Our target is the 50S ribosomal protein L31e from Bacteroidota. The site we are looking at brings together aromatic and aliphatic side chains on helices with polar and positively charged ones on neighboring strands and loops.

Here is the target: MAIAKKKKKAAKKAAAKSILVHPRTGSTKNIDRKNYTAIKNAILTALKGKRALPFSELSREVRVLIRKNNPDFTGSIPWYTISVRLDLETKGIVETVVVKGQKLNRLPR

And here is the starting binder, a nanobody: QLQLVESGGGLVQAGGSMRLSCAASRNVAGYERGWHRQAPGKQRELVAKIFFDHTEYADSVKGRFTISRDNTKNTVYLQMNSLKVEDTAVYYCAAYDEYGEKTYWGQGTQVTVSS

This is the structural model for those sequences.
Amino acid sequence: MAIAKKKKKAAKKAAAKSILVHPRTGSTKNIDRKNYTAIKNAILTALKGKRALPFSELSREVRVLIRKNNPDFTGSIPWYTISVRLDLETKGIVETVVVKGQKLNRLPR
Amino acid sequence: QLQLVESGGGLVQAGGSMRLSCAASRNVAGYERGWHRQAPGKQRELVAKIFFDHTEYADSVKGRFTISRDNTKNTVYLQMNSLKVEDTAVYYCAAYDEYGEKTYWGQGTQVTVSS
């Protein structure tokens, strides 16, 4: 009982982190997996329906969604937003498009 | 092209305080901003970073230094309290583009802490 509970607790703690990878530099960040999932879902919702948003608009939309759907979220929402969206670009889930020198975030077509 | 200009350095007694400023030539509200320092014969090291409301500090300055920003002036600040002789260095401000691919540096400002 105690040994199995300790292993489950250790495994849960080890599995509670996500490694984020920057699509162009390869640099990494480790973040809480619960926060990764919450921010990823908010980013995908904000970009739904052929929307292409600059980071300021994406960050504002994500903040609204997190406050509504994940009220126990802690930490800097804009920092998590840029960190997670860059990892999503590495995974091919989000892309950057440049329009008149401005970088926009969207889902791939 | 982005230009960064530091100001506020100089000579200060140990235990004293000093505030550095770094003005950007254009809007950098979406950029991560930072301060680095380099003492003679040493490698440049990170001192503090700020991105929106997220801050990070080198262990050697935690509790003594505070990074802040004023987006209406495109300026970041470094408030340095309880200064030590070991804090003597050239301080460089930095801006990292929104995606972290390019770093822009200021010219540096000398901070000298005398005992």
């Amino acid at each position: 009982m105690a040994i199995a509970k300790k292993k489950k607790k250790a495994a849960k703690k080890a599995a509670a982190k996500s490694i984020l990878v920057h699509p162009r530099t390869g640099s990494t960040k480790n973040i809480d997996r619960k926060n990764y999932t919450a921010i990823k879902n908010a980013i995908l919702t904000a970009l739904k329906g052929k929307r292409a948003l600059p980071f300021s608009e994406l960050s504002r939309e994500v903040r609204v969604l997190i406050r509504k759907n994940n009220p126990d979220f802690t930490g800097s929402i804009p920092w998590y937003t840029i960190s997670v969206r860059l990892d999503l670009e590495t995974k091919g889930i989000v892309e950057t498009v440049v329009v008149k020198g401005q970088k926009l975030n969207r889902l791939p077509r | 092209q982005l230009q960064l200009v530091e100001s506020g350095g100089g000579l200060v007694q140990a235990g004293g305080s000093m505030r550095l400023s770094c003005a950007a030539s254009r809007n950098v509200a979406g950029y991560e901003r930072g301060w680095h320092r380099q003492a003679p014969g040493k490698q440049r090291e990170l001192v503090a970073k700020i991105f929106f409301d997220h801050t990070e500090y080198a262990d050697s300055v935690k509790g003594r230094f505070t990074i802040s920003r004023d987006n209406t002036k495109n300026t970041v600040y470094l408030q340095m309290n309880s200064l030590k002789v070991e804090d003597t260095a050239v301080y460089y401000c930095a801006a990292y583009d929104e995606y972290g691919e390019k770093t822009y540096w200021g010219q540096g400002t000398q901070v000298t802490v005398s005992s």

Residues are numbered sequentially along each chain, without an antibody numbering scheme. Each candidate makes one swap in the reference, meaning the best design so far. The structures, and whether each swap moves binding up or down, are computed predictions that no measurement has confirmed.

We begin in the binder's CDR2, with Phe52 to Tyr. The phenylalanine rests against the target's Pro78. This swap is expected to enhance affinity greatly, and the candidate becomes the reference. Tyrosine keeps Pro78 and also reaches the target's Phe55, although binder Tyr99 loses touch with target Leu86. The broader aromatic packing probably explains the gain, since the new hydroxyl shows no hydrogen bond to the target.

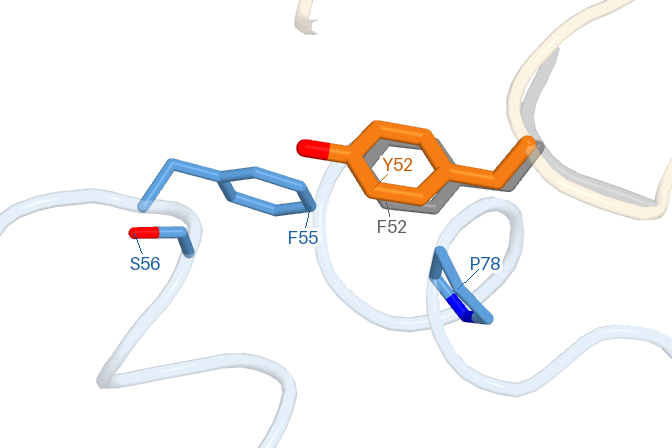
Phe52 to Tyr, with the old side chain in gray, the new one in orange, and target residues Phe55, Ser56 and Pro78 in blue. Dashes in these pictures mark polar contacts in a single prediction; only those that persist from model to model count as bonds in the text.

Two positions along, we have His54 to Gly. In the reference, this histidine lies against the target's Ser76 and Trp79 and hydrogen-bonds to the tryptophan. The candidate scores below the reference. Glycine makes no lasting contact, and the nanobody adopts a different pose, which suggests that the histidine helps set its orientation.

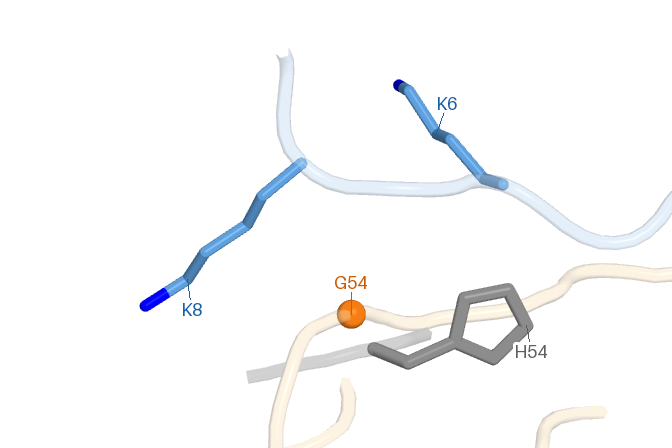
His54 to Gly, with the old binder laid onto the new pose and target Lys6 and Lys8 drawn.

Now consider Phe51 to Trp. The binder's phenyl ring sits among the target's Phe55, Pro78, Trp79 and Ile82. The swap is predicted to destabilize the complex substantially. Tryptophan retains only Trp79 and Ile82. Elsewhere, binder Tyr52 leaves Phe55, binder His54 loses its hydrogen bond, and binder Tyr99 comes off Ile82. The indole may be too large to settle here without disturbing its neighbors.

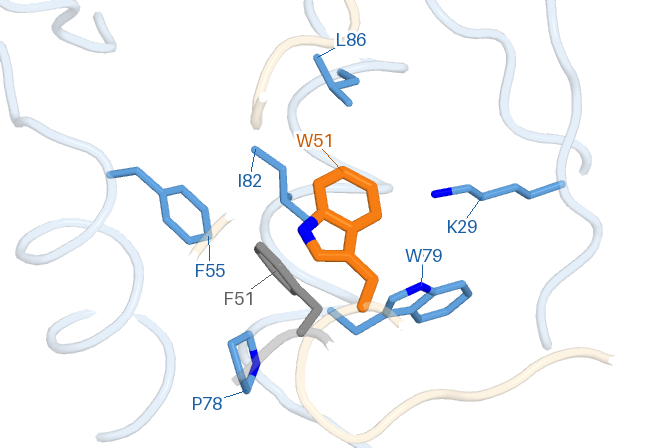
Phe51 to Trp among target residues including Phe55, Pro78, Trp79 and Ile82.

Next comes His54 to Ile, which puts a branched hydrocarbon in place of the ring that touches target Ser76 and hydrogen-bonds to target Trp79. This candidate scores far below the reference. The prediction cannot place the binder reliably, so we have no new contacts to interpret. Taken with the glycine result, it hints that histidine's flat, polar ring matters here.

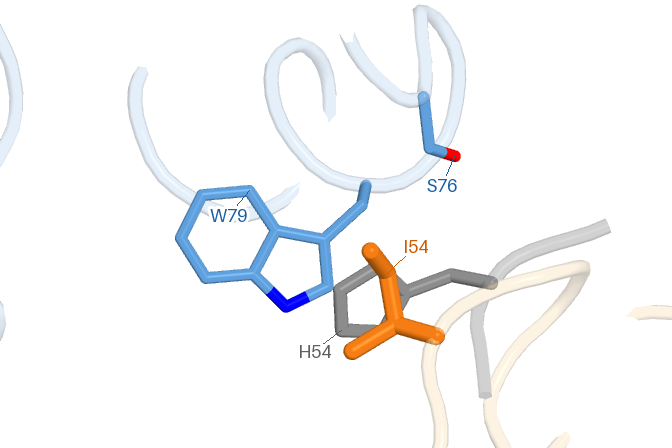
His54 to Ile, shown with target Ser76 and Trp79.

What about its neighbor, with Asp53 to Gly? The aspartate touches the target's Ser76 and forms a hydrogen bond with it. The swap is expected to reduce affinity sharply. Glycine holds no steady contact, and although binder Tyr52 picks up a backbone hydrogen bond to Ser76, binder Phe51 loses target Phe55 and Pro78. The aspartate seems to help position the loop for its aromatic packing.

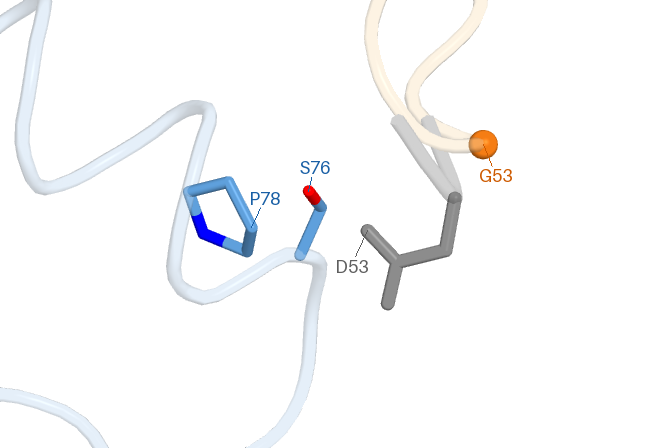
Asp53 to Gly beside target Ser76 and Pro78.

We move to CDR3 for Gly100 to Asn. This glycine has no consistent contact with the target. The candidate scores far below the reference. Yet asparagine hydrogen-bonds to target Arg24, binder Glu98 gains a salt bridge to target Lys29, and binder Tyr99 regains target Leu86, while binder His54 loses its hydrogen bond. These contacts do not readily explain the drop. Perhaps the loop needs a backbone shape that glycine adopts most easily.

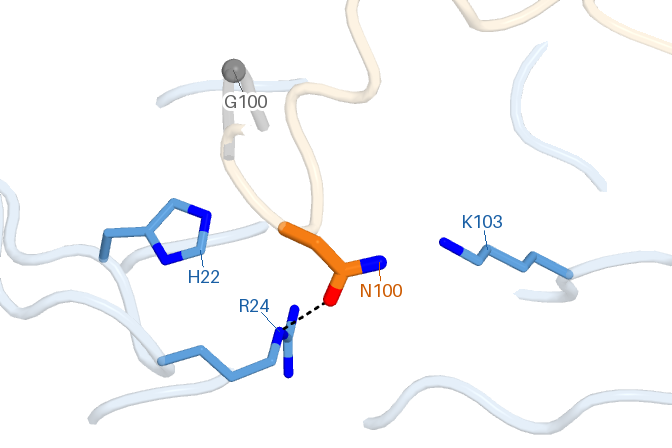
Gly100 to Asn near target His22, Arg24 and Lys103, with the old binder superimposed on the new pose.

Next door, Glu101 to Asp shortens an acidic side chain by one carbon. The glutamate lies against target Arg24 and forms salt bridges with both Arg24 and target Lys103. This swap is predicted to stabilize the complex, so the reference now carries both Tyr52 and Asp101. Aspartate makes the same contacts, which leaves the gain unexplained by them. One possibility is that a shorter side chain gives up less freedom on binding.

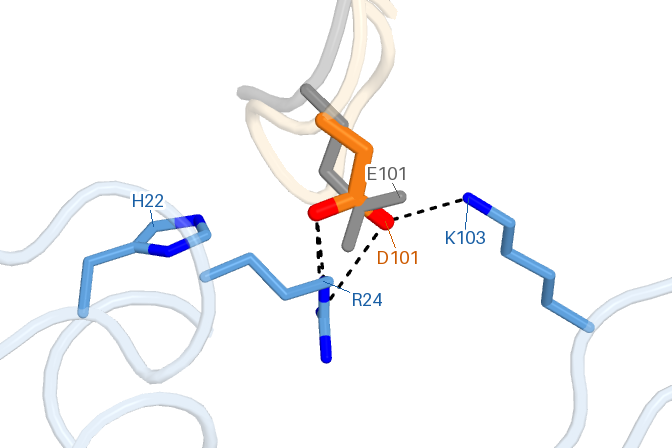
Glu101 to Asp, with target His22, Arg24 and Lys103.

Now take Tyr99 to Ser. The binder's tyrosine contacts the target's Ile82, Arg85, Leu86, Lys103 and Asn105, with a hydrogen bond to Asn105 and a backbone hydrogen bond to target His22. Serine is expected to reduce affinity by a wide margin. It touches only Lys103, the pose shifts, and binder Asp101 loses its salt bridges. A hydroxyl on so short a side chain apparently cannot stand in for the whole tyrosine.

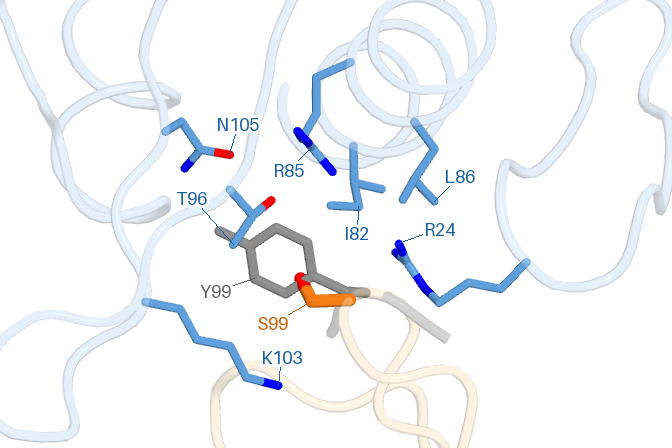
Tyr99 to Ser amid target residues including Ile82, Arg85, Leu86, Lys103 and Asn105.

Back in CDR2, Asp53 to Pro replaces the residue that hydrogen-bonds to target Ser76. The result scores far below the reference. Proline meets target Gly75 in a shifted pose. Binder His54 gains contacts with target Tyr80 and the Ser76 backbone, but binder Phe51 and Tyr52 both leave target Phe55, and Phe51 also leaves target Ile82. As with glycine, removing the aspartate seems to put the aromatic residues out of register.

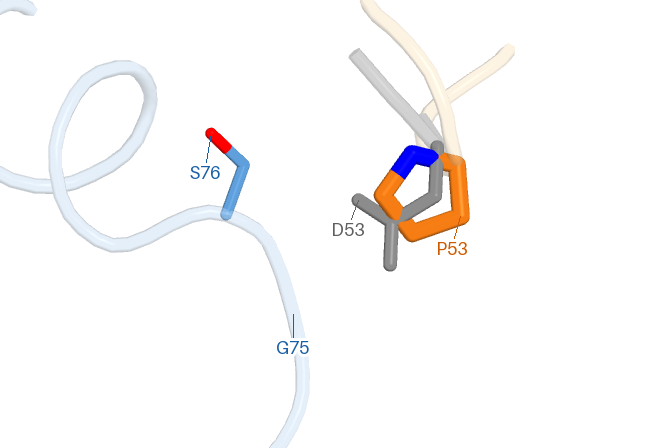
Asp53 to Pro by target Gly75 and Ser76, with the old binder overlaid on the new pose.

Tyr99 to Phe removes the hydroxyl from the binder residue that hydrogen-bonds to target Asn105 and lies among Ile82, Arg85, Leu86 and Lys103. It is predicted to destabilize the complex strongly. The ring keeps Leu86 but otherwise sits against target His22 and Lys29, with its hydrogen bonds gone. Put this beside the serine result, and the position appears to need ring and hydroxyl together, one for packing and reach, the other for anchoring.

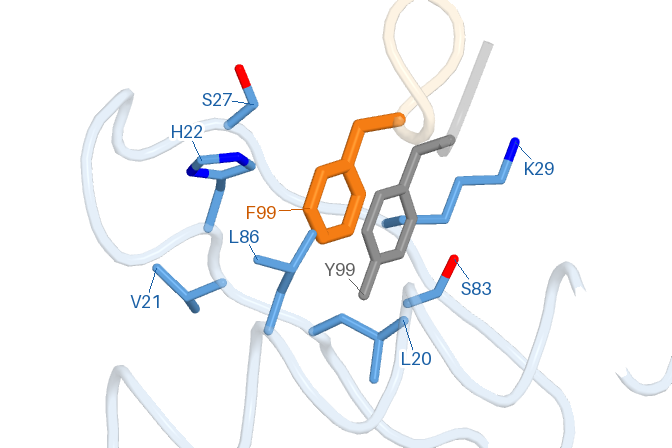
Tyr99 to Phe, with the old binder laid onto the new pose and target residues including His22, Lys29 and Leu86.

With Tyr52 to Ile, an aliphatic side chain replaces the ring resting on target Phe55 and Pro78. This candidate scores far below the reference. Isoleucine touches Pro78 alone, and binder Asp53 no longer nestles against target Ser76. Neither isoleucine nor the original phenylalanine reaches Phe55, which supports the idea that tyrosine's advantage is its reach.

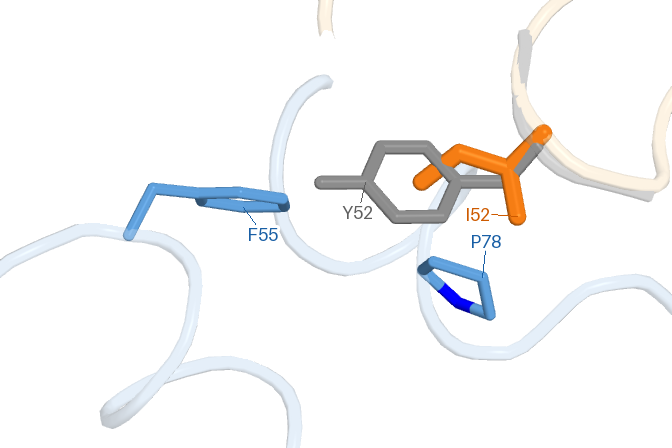
Tyr52 to Ile next to target Phe55 and Pro78.

Our next swap is Gly100 to Gln. In the current reference, the glycine just grazes target His22 and Thr25. Glutamine is expected to reduce affinity greatly. It only brushes those residues and target Arg24 and Lys103. Binder Tyr52 and Glu98 gain contacts, while binder Asp53, His54 and Tyr99 each lose some. As with asparagine, a side chain here may disturb the loop's fit.

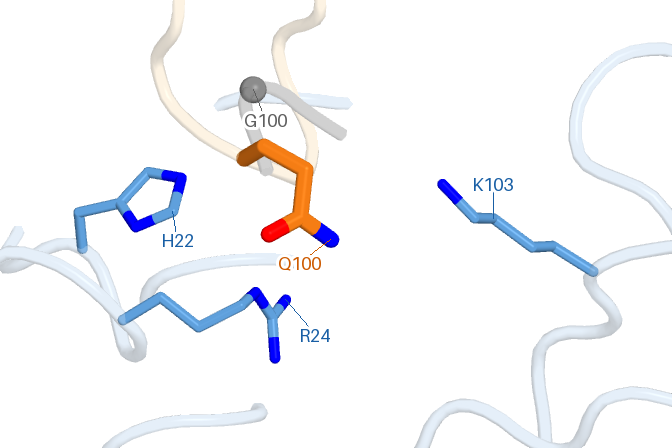
Gly100 to Gln, shown with target His22, Arg24 and Lys103.

Glu56 to Arg reverses a charge in CDR2, where the glutamate makes only glancing contact with target Trp79. The swap is predicted to destabilize the complex severely. No reliable pose emerges, so contacts cannot tell us why. The target is rich in lysine and arginine, however, and charge repulsion is a plausible cause.

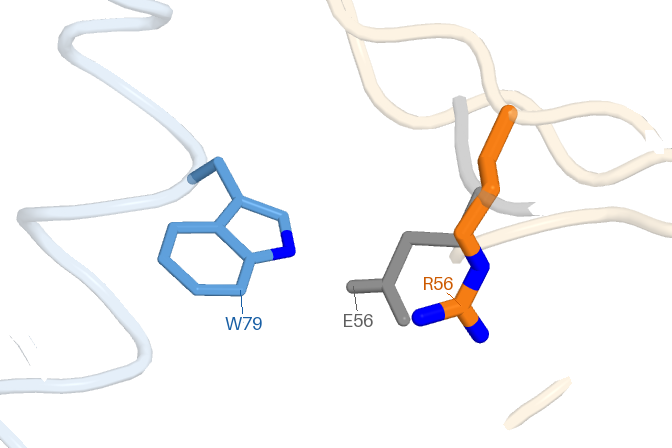
Glu56 to Arg, with target Trp79.

In CDR3, Asp97 to Trp puts a large aromatic group where the binder has a salt bridge to target Lys103. The candidate scores far below the reference. Tryptophan leans on that lysine but cannot pair with its charge. Binder Asp101 loses its own bridge to Lys103, and binder Tyr99 loses its backbone hydrogen bond to target His22. Lost charge and added bulk could both contribute.

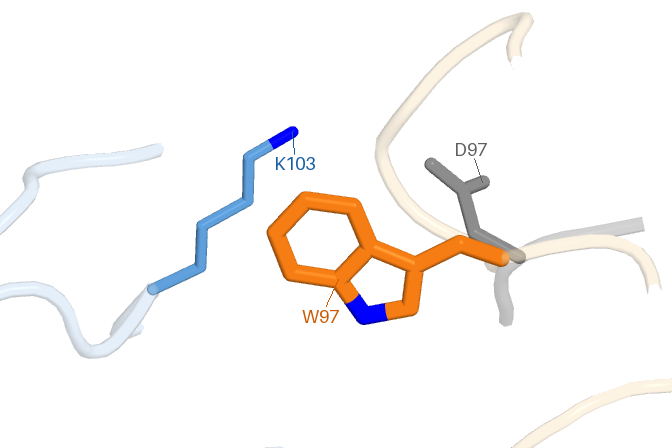
Asp97 to Trp beside target Lys103.

Then there is Phe51 to Leu, which keeps a hydrophobic residue where the ring meets target Phe55, Pro78, Trp79 and Ile82. This is expected to reduce affinity considerably. Leucine reaches only Trp79, the pose shifts, and binder His54 loses its hydrogen bond. Since the larger tryptophan also fares badly, this patch seems to select for phenylalanine's particular size and shape.

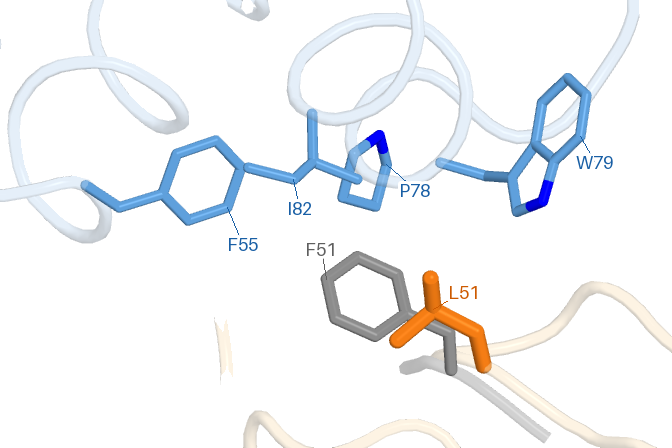
Phe51 to Leu among target Phe55, Pro78, Trp79 and Ile82.

Asp101 to Tyr exchanges the binder's salt bridges to target Arg24 and Lys103 for a neutral aromatic side chain. The candidate scores about level with the reference, which keeps its aspartate. Tyrosine lies against both basic residues and hydrogen-bonds to Arg24. Binder Tyr99 gains a backbone hydrogen bond to Arg24 and trades target Ile82 for Thr96, while binder Glu98 picks up Ile82. These interactions may make up for the missing charge.

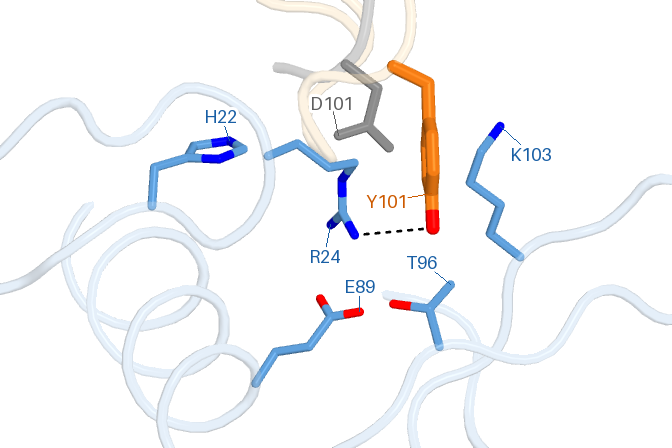
Asp101 to Tyr, with target His22, Arg24, Glu89, Thr96 and Lys103.

Asp53 to Gly now comes up with Asp101 in place, again removing the side chain that hydrogen-bonds to target Ser76. It is predicted to destabilize the complex greatly. Glycine has no stable contact, binder Tyr52 makes a backbone hydrogen bond to Ser76, and binder Phe51 loses target Pro78. That substitute bond appears insufficient in either background.

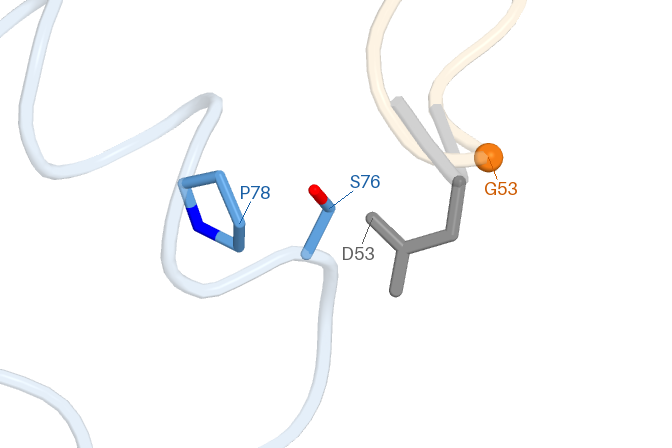
Asp53 to Gly, drawn with target Ser76 and Pro78.

The best design overall therefore combines Phe52 to Tyr with Glu101 to Asp. It scores far above the starting nanobody, and its interface is predicted with moderate confidence.

Here is its sequence: QLQLVESGGGLVQAGGSMRLSCAASRNVAGYERGWHRQAPGKQRELVAKIFYDHTEYADSVKGRFTISRDNTKNTVYLQMNSLKVEDTAVYYCAAYDEYGDKTYWGQGTQVTVSS

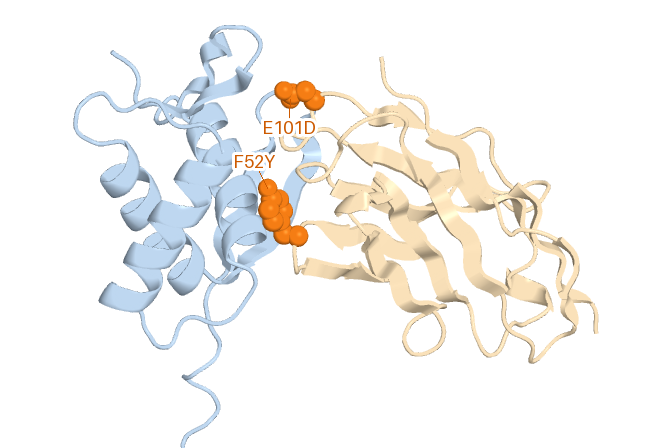
The whole final complex, with the target in pale blue, the binder in pale orange, and the side chains that differ from the start as orange spheres.

So what does this target want from a binder? In CDR2, the predictions favor closely fitted aromatic rings: phenylalanine at 51 against the target's Phe55, Pro78, Trp79 and Ile82, and tyrosine at 52 spanning Phe55 and Pro78. Beside these they favor hydrogen-bonding partners, aspartate at 53 for target Ser76 and histidine at 54 for target Trp79.

In CDR3, they favor tyrosine at 99, packing between the target's helical and strand residues while hydrogen-bonding to its Asn105, and aspartate at 97 to pair with target Lys103. Binder position 101 offers some choice in engaging target Arg24 and Lys103: aspartate scores above glutamate, and tyrosine does about as well as aspartate.

The predictions argue against resizing the binder's side chain at 51, dropping the ring or hydroxyl at 52 or 99, or removing the polar partners at 53, 54 and 97. They also favor keeping glycine at 100 and avoiding arginine at 56, even though both positions hardly touch the target.